# A nanobody against arsenate reductase, substitution by substitution

Let us begin with an aspartate. It sat in a loop of our target, arsenate reductase from Pseudomonadota, and the starting nanobody curled its CDR2 loop around it.

Here is the target: MFTIYHNPRCSKSRQTLALLEEQAQKVNKDIAIVEYLKTPLSHDDIRQLLVQLDCSALNMMRVKETEFSEQNLKGANEEVLIDAMANTPKLVERPIVTNGSKAIIGRPPENVLEFF

And here is the starting nanobody: QVQLVESGGGLVQPGGSLRLSCAASGFTYEYGGHYAMGWFRQAPGQGLEAVAAISERGRITYYADSVKGRFTISRDNSKNTLYLQMNSLRAEDTAVYYCAARRYTPTLNSRLYDYWGQGTLVTVSS

The two are predicted to dock like this:
Amino acid sequence: MFTIYHNPRCSKSRQTLALLEEQAQKVNKDIAIVEYLKTPLSHDDIRQLLVQLDCSALNMMRVKETEFSEQNLKGANEEVLIDAMANTPKLVERPIVTNGSKAIIGRPPENVLEFF
Amino acid sequence: QVQLVESGGGLVQPGGSLRLSCAASGFTYEYGGHYAMGWFRQAPGQGLEAVAAISERGRITYYADSVKGRFTISRDNSKNTLYLQMNSLRAEDTAVYYCAARRYTPTLNSRLYDYWGQGTLVTVSS
């Protein structure tokens, strides 16, 4: 089973979902779609994704967003960054796809093919 | 701007070992100074071939089938250095080896890497 943290207004998120749907159908795997702007990630969700991505909080964030600079997040420690993503979902980079053990970011969308 | 400098190449006999290093510098402030990284190689007259890739924190690794069990990718983020331990070397491992870096998750698709080193030559010959 795959989960995609999706923003339907983002072209790369839509392209990633399309590739995921095409490939998951071939191997008979289900896809859960989570619109993280409507159903925000919890702190624990974010920590779990960071483990599955094997990356720092900063590398999971949209660092060029106005909200990043407005919250003075440049140089912030890991816990501050995780808290910022939980409280400000726009800061989360999208899309994120996970199979429950590993995750990728669909930038570019073809990264999702690493699951197949 | 990220700069990548490979070292450790040279001439080695078949069955031998060699360790490559890639010193990374110039990470932008906005990305926290670390990237997913990979090793790629190009033999004379051939296209670019993936060797191995590693996640930002080093726990997720990918290997090309041709090197599985013989090569080990690793990194030391305190030194901003990527390594490739090459054991049981064969003549077909002769190539220029390139270090590469990208944001987000690692991949064996060379087209998805943004930063590249200049390469180090490995020659496996008796």

That aspartate was D54. Binder CDR3, meanwhile, reached toward target E93 and the stretch from I104 to E114. Numbering runs sequentially along each chain, without an antibody scheme. Every structure was predicted, and each substitution's effect was judged from the computed interface rather than measured.

## R59->S

Binder R59, in CDR2, formed a salt bridge with target D54. With serine there, predicted binding was about the same, and the starting sequence remained our working design. Serine kept the backbone hydrogen bond to D54 and added one from its side chain, which probably made up for the missing charge.

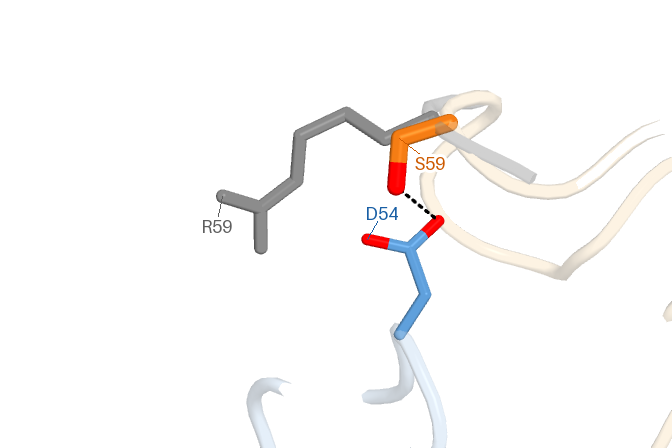
R59->S beside target D54, with the old side chain gray, the new one orange and the target blue. The close-ups each come from a single predicted structure, whose polar contacts are dashed; only those that persist from model to model count as bonds in the text.

## Y62->R + L108->N

Binder Y62, in CDR2, grazed target K102 and E114, while L108, in CDR3, grazed only E114. This variant was predicted to bind worse and was dropped. The arginine formed a salt bridge with E114, but the asparagine found no lasting partner. Perhaps that bridge could not repay the loss of two largely hydrophobic side chains.

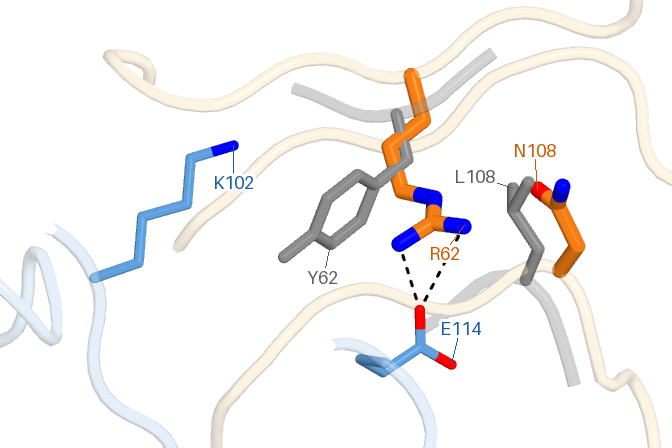
Y62->R + L108->N with target K102 and E114.

## R103->Y

In CDR3, binder R103 hydrogen-bonded to target N59 and the backbone of M61. With tyrosine in its place, the modelled interface deteriorated sharply, and the working design stood. The variant could not be placed reliably. In this sequence background, the arginine's bonds may have been needed to steady CDR3.

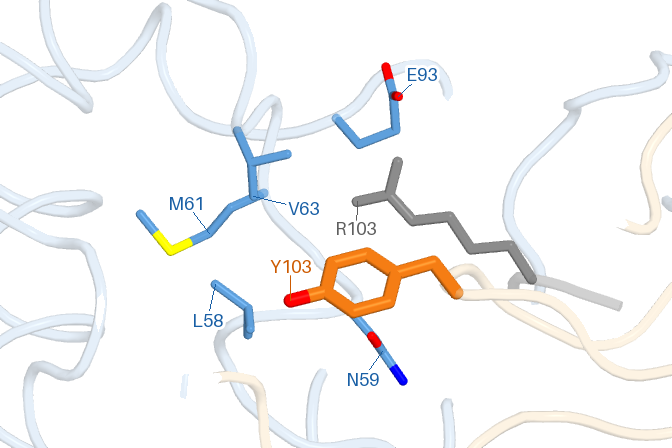
R103->Y among target L58, N59, M61, V63 and E93.

## Y31->G

Now to CDR1, where binder Y31 brushed target L58 and V63. Replacing it with glycine left predicted affinity essentially unchanged, so the variant was set aside. Glycine lay lightly against target L58 and G75, and the ring had apparently contributed little.

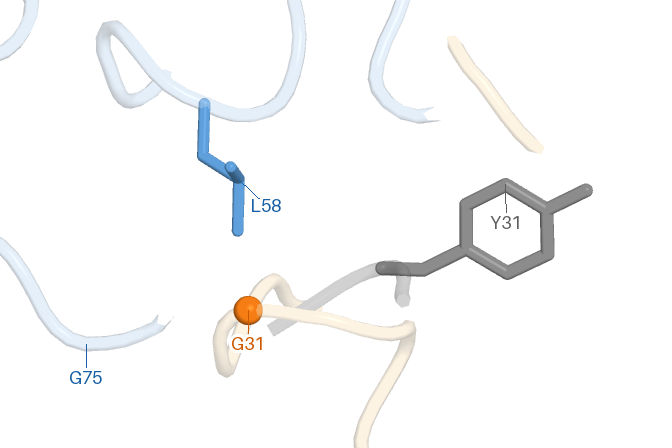
Y31->G near target L58 and G75, with the old binder laid onto the new pose.

## Y31->G + Y35->I

Next, removing that lightly touching ring was paired with a substitution at binder Y35, a CDR1 residue without a stable target contact. The modelled interface improved, and both substitutions entered the working design. G31 skimmed target L58, and I35 just reached target N59. Since glycine alone had been neutral, the gain likely came from isoleucine or the pairing, though such faint contacts hardly explained it.

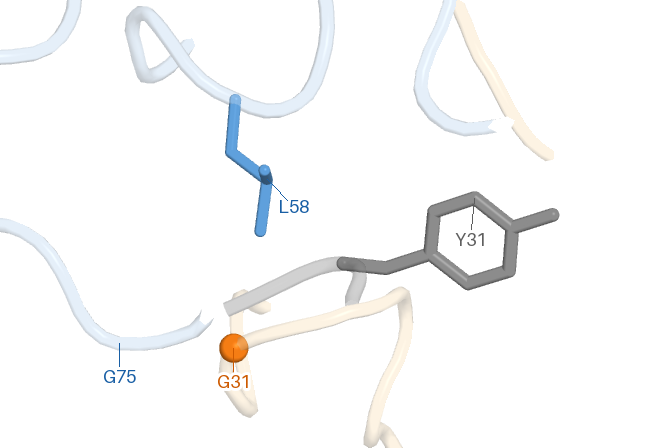
Y31->G beside target L58 and G75, with the old binder superimposed on the new pose.

## R57->H + Y104->G + T107->Q

Binder R57, in CDR2, held target D54 through its backbone, lay against C55 and S56, and formed a salt bridge with E78. In CDR3, Y104 hydrogen-bonded to target E93 and rested on I105 and R107, while T107 grazed target E114.

The result was a large predicted loss, and nothing was kept. No trustworthy pose emerged. Removing the tyrosine's ring was a plausible cause, but the three effects could not be separated.

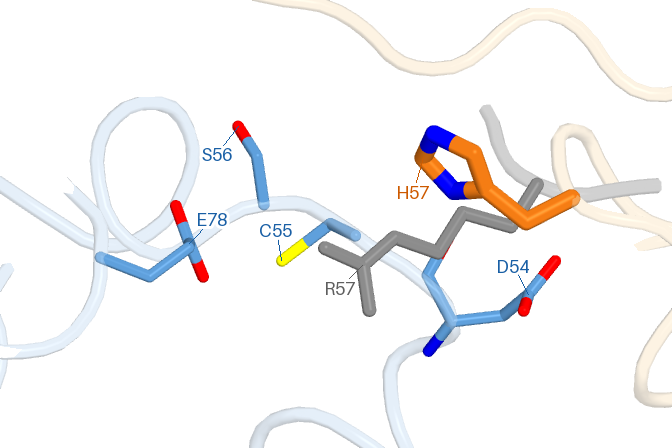
R57->H with target D54, C55, S56 and E78.

## I60->R + R102->P + R103->E

Binder I60, in CDR2, leaned on target D54 and K102. In CDR3, R102 brushed target R107, P108 and N111, and binder R103 bonded to the backbone of target M61.

By the model, this variant was far less likely to bind, and it was discarded. R60 bonded to the backbone of target S101 and still met K102, the proline had no steady partner, and the glutamate grazed target R107. Binder T105 and T107 gained contacts, while L112 left target P108. Proline and a charge reversal may together have rearranged CDR3.

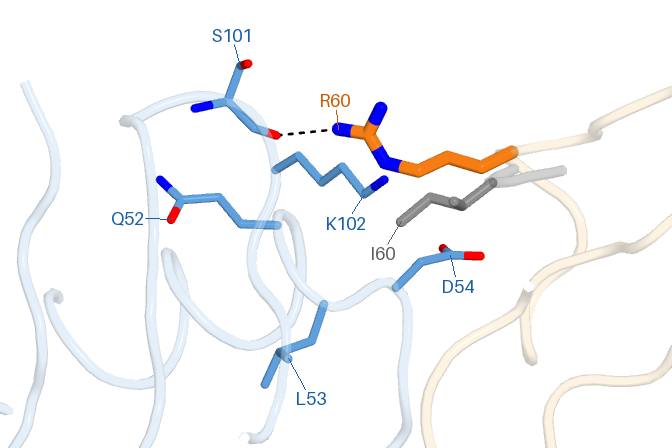
I60->R with target Q52, L53, D54, S101 and K102.

## E30->R + L112->I

Binder E30, in CDR1, lightly touched target V63 and K74, and L112, in CDR3, sat against target P108. Predicted affinity was much lower with this pair, so neither went forward. The arginine grazed target L58, and the isoleucine still met P108. These small contact changes did not account for the loss.

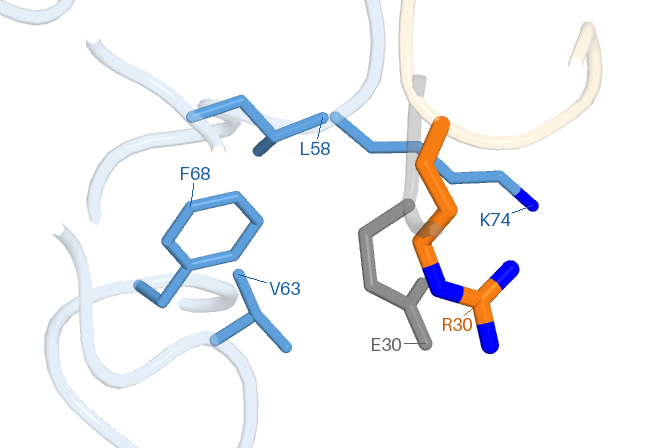
E30->R with target L58, V63, F68 and K74.

## G58->I

Back in CDR2, binder G58 offered target D54 a backbone hydrogen bond. The isoleucine variant was predicted to bind far worse, and glycine stayed. The model found no dependable placement. Glycine allows backbone angles that branched residues resist, so the turn around D54 may have required it.

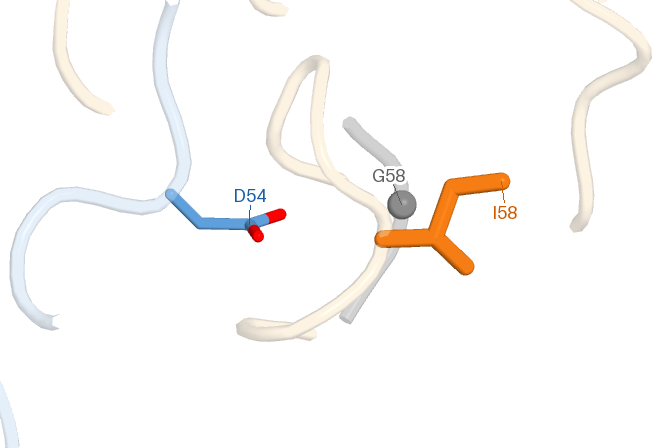
G58->I near target D54, with the variant laid onto the earlier design's pose.

## S55->H

In the same loop, binder S55 nestled against target D54 and hydrogen-bonded to it. Histidine brought a large predicted loss and was not retained. It still touched D54 but bonded to the backbone of target L53 instead. Binder R57 and G58 each lost a backbone bond to D54, although I60 gained one. The bulkier ring probably distorted the loop.

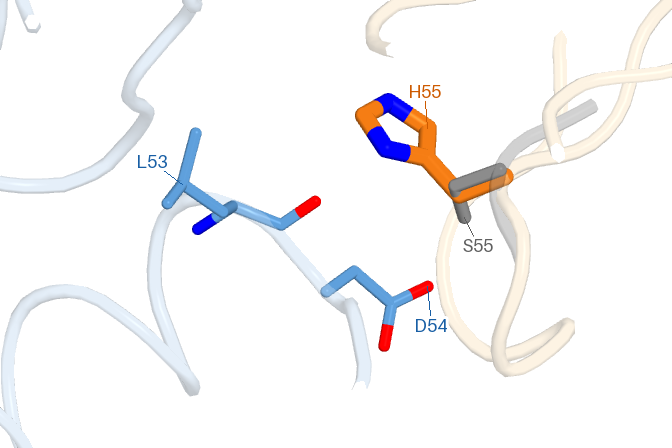
S55->H beside target L53 and D54.

## R102->K

Binder R102 made only glancing contact with target R107, P108 and N111. With lysine, predicted affinity was higher, and the substitution joined the working design. The lysine hydrogen-bonded to N111, in a target helix, while binder Y62 lost a bond to target K102. A slimmer side chain with the same charge may have reached the asparagine more easily.

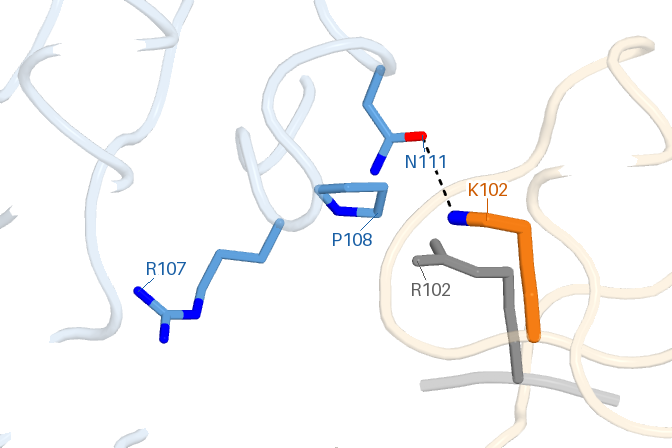
R102->K with target R107, P108 and N111.

## Y29->D + H34->I + R103->Y

In CDR1, binder Y29 brushed target L58, and H34 had no persistent contact. By now, neither did R103 in CDR3. The variant was predicted to bind better, and all three substitutions were carried forward.

Neither D29 nor I34 engaged the target steadily, but the backbone of Y103 bonded to target N111. Binder T105 settled against target N111 and E114, while binder Y62, Y104 and L112 each gave up some packing. Remember that R103->Y alone had been costly. Here the arginine had no bonds left to lose, which may explain the difference, though no single substitution could claim the gain.

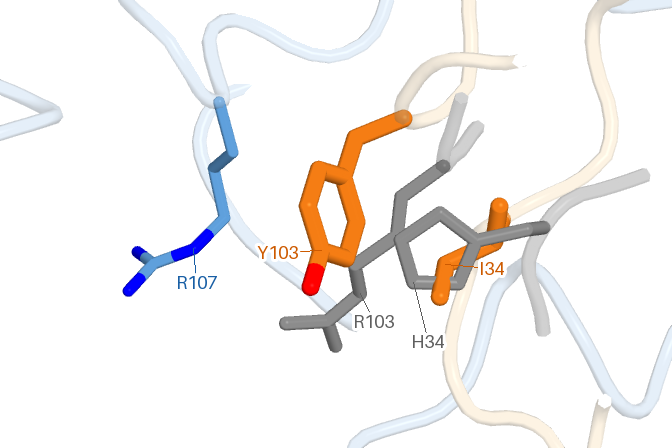
R103->Y + H34->I with target R107.

## D29->S + R57->S + L112->Y

Binder D29 had no regular partner, R57 gripped target D54 through its backbone and lay against C55, and binder L112 now rested on target E110. The modelled interface deteriorated severely, leaving the working design as it was. With no reliable pose, the cause stayed uncertain, although lost packing at binder position 57 or crowding at 112 seemed possible.

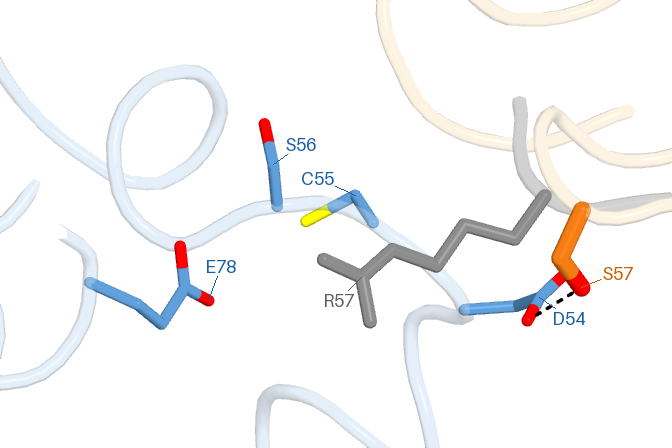
R57->S with target D54, C55, S56 and E78.

## Y104->D

Binder Y104 still bonded to target E93 and lay across I105 and R107. Aspartate made the nanobody much less likely to bind, by the model, so tyrosine remained. The variant had no convincing placement. It presumably sacrificed aromatic packing while bringing a negative charge near E93.

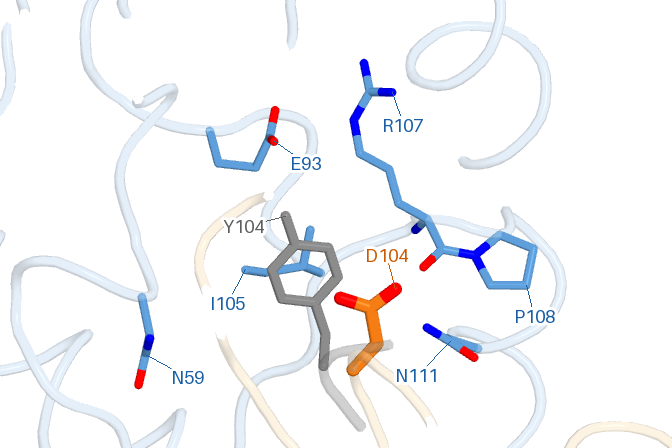
Y104->D among target N59, E93, I105, R107, P108 and N111.

## S55->T + I60->L + Y62->F

In CDR2, binder S55 bonded to target D54, I60 pressed against the same aspartate, and Y62 bonded to target K102. Together these substitutions produced a large predicted loss, and none was adopted. Threonine kept serine's contacts, but leucine only grazed D54, phenylalanine lacked the hydroxyl for target K102, and binder R57 lost a backbone bond to D54. Several small changes in shape seemed to add up.

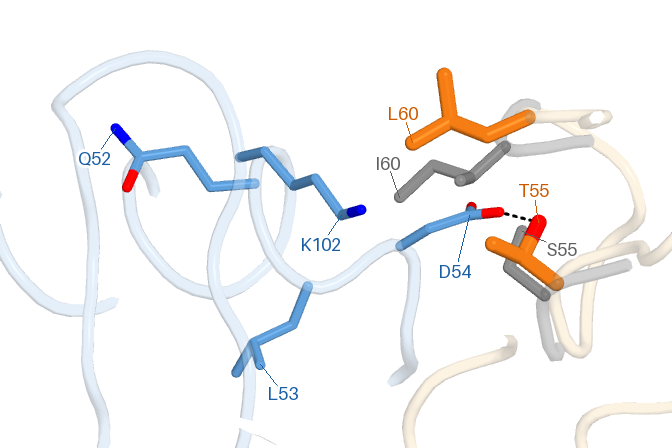
I60->L + S55->T with target Q52, L53, D54 and K102.

## What the predictions favored

The best design combined Y29->D + Y31->G + H34->I + Y35->I + R102->K + R103->Y. It was predicted to bind far better than the start, with a confidently modelled interface.

Here is its sequence: QVQLVESGGGLVQPGGSLRLSCAASGFTDEGGGIIAMGWFRQAPGQGLEAVAAISERGRITYYADSVKGRFTISRDNSKNTLYLQMNSLRAEDTAVYYCAAKYYTPTLNSRLYDYWGQGTLVTVSS

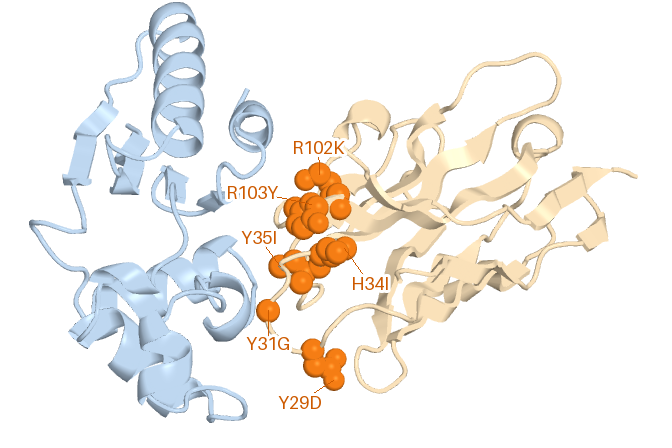
The final complex, with the target pale blue, the binder pale orange and side chains that differ from the start as orange spheres.

So what did this target want? First, the predictions favored a close-fitting CDR2 around target D54: a small hydroxyl at binder 55, glycine at 58 and isoleucine at 60, with backbone bonds from 57 through 59. Either arginine or serine served at 59. Alongside them, binder E56 bonded to target S56 and N59, and binder Y62 to target K102.

Second, they favored a CDR3 with tyrosine at 104, spanning target E93, I105 and R107, lysine at 102 for target N111, and threonines at 105 and 107 against target E114. CDR1 accepted more change, with I35 ending up against target N59.

They disfavored bulk in the turn around D54 and stripping the ring from binder 104. Both variants replacing R57, and both replacing L112, also fared poorly, though always with other substitutions present. Finally, tyrosine at binder 103 was favored only in a changed background, so the predictions argued for judging each substitution together with its neighbors.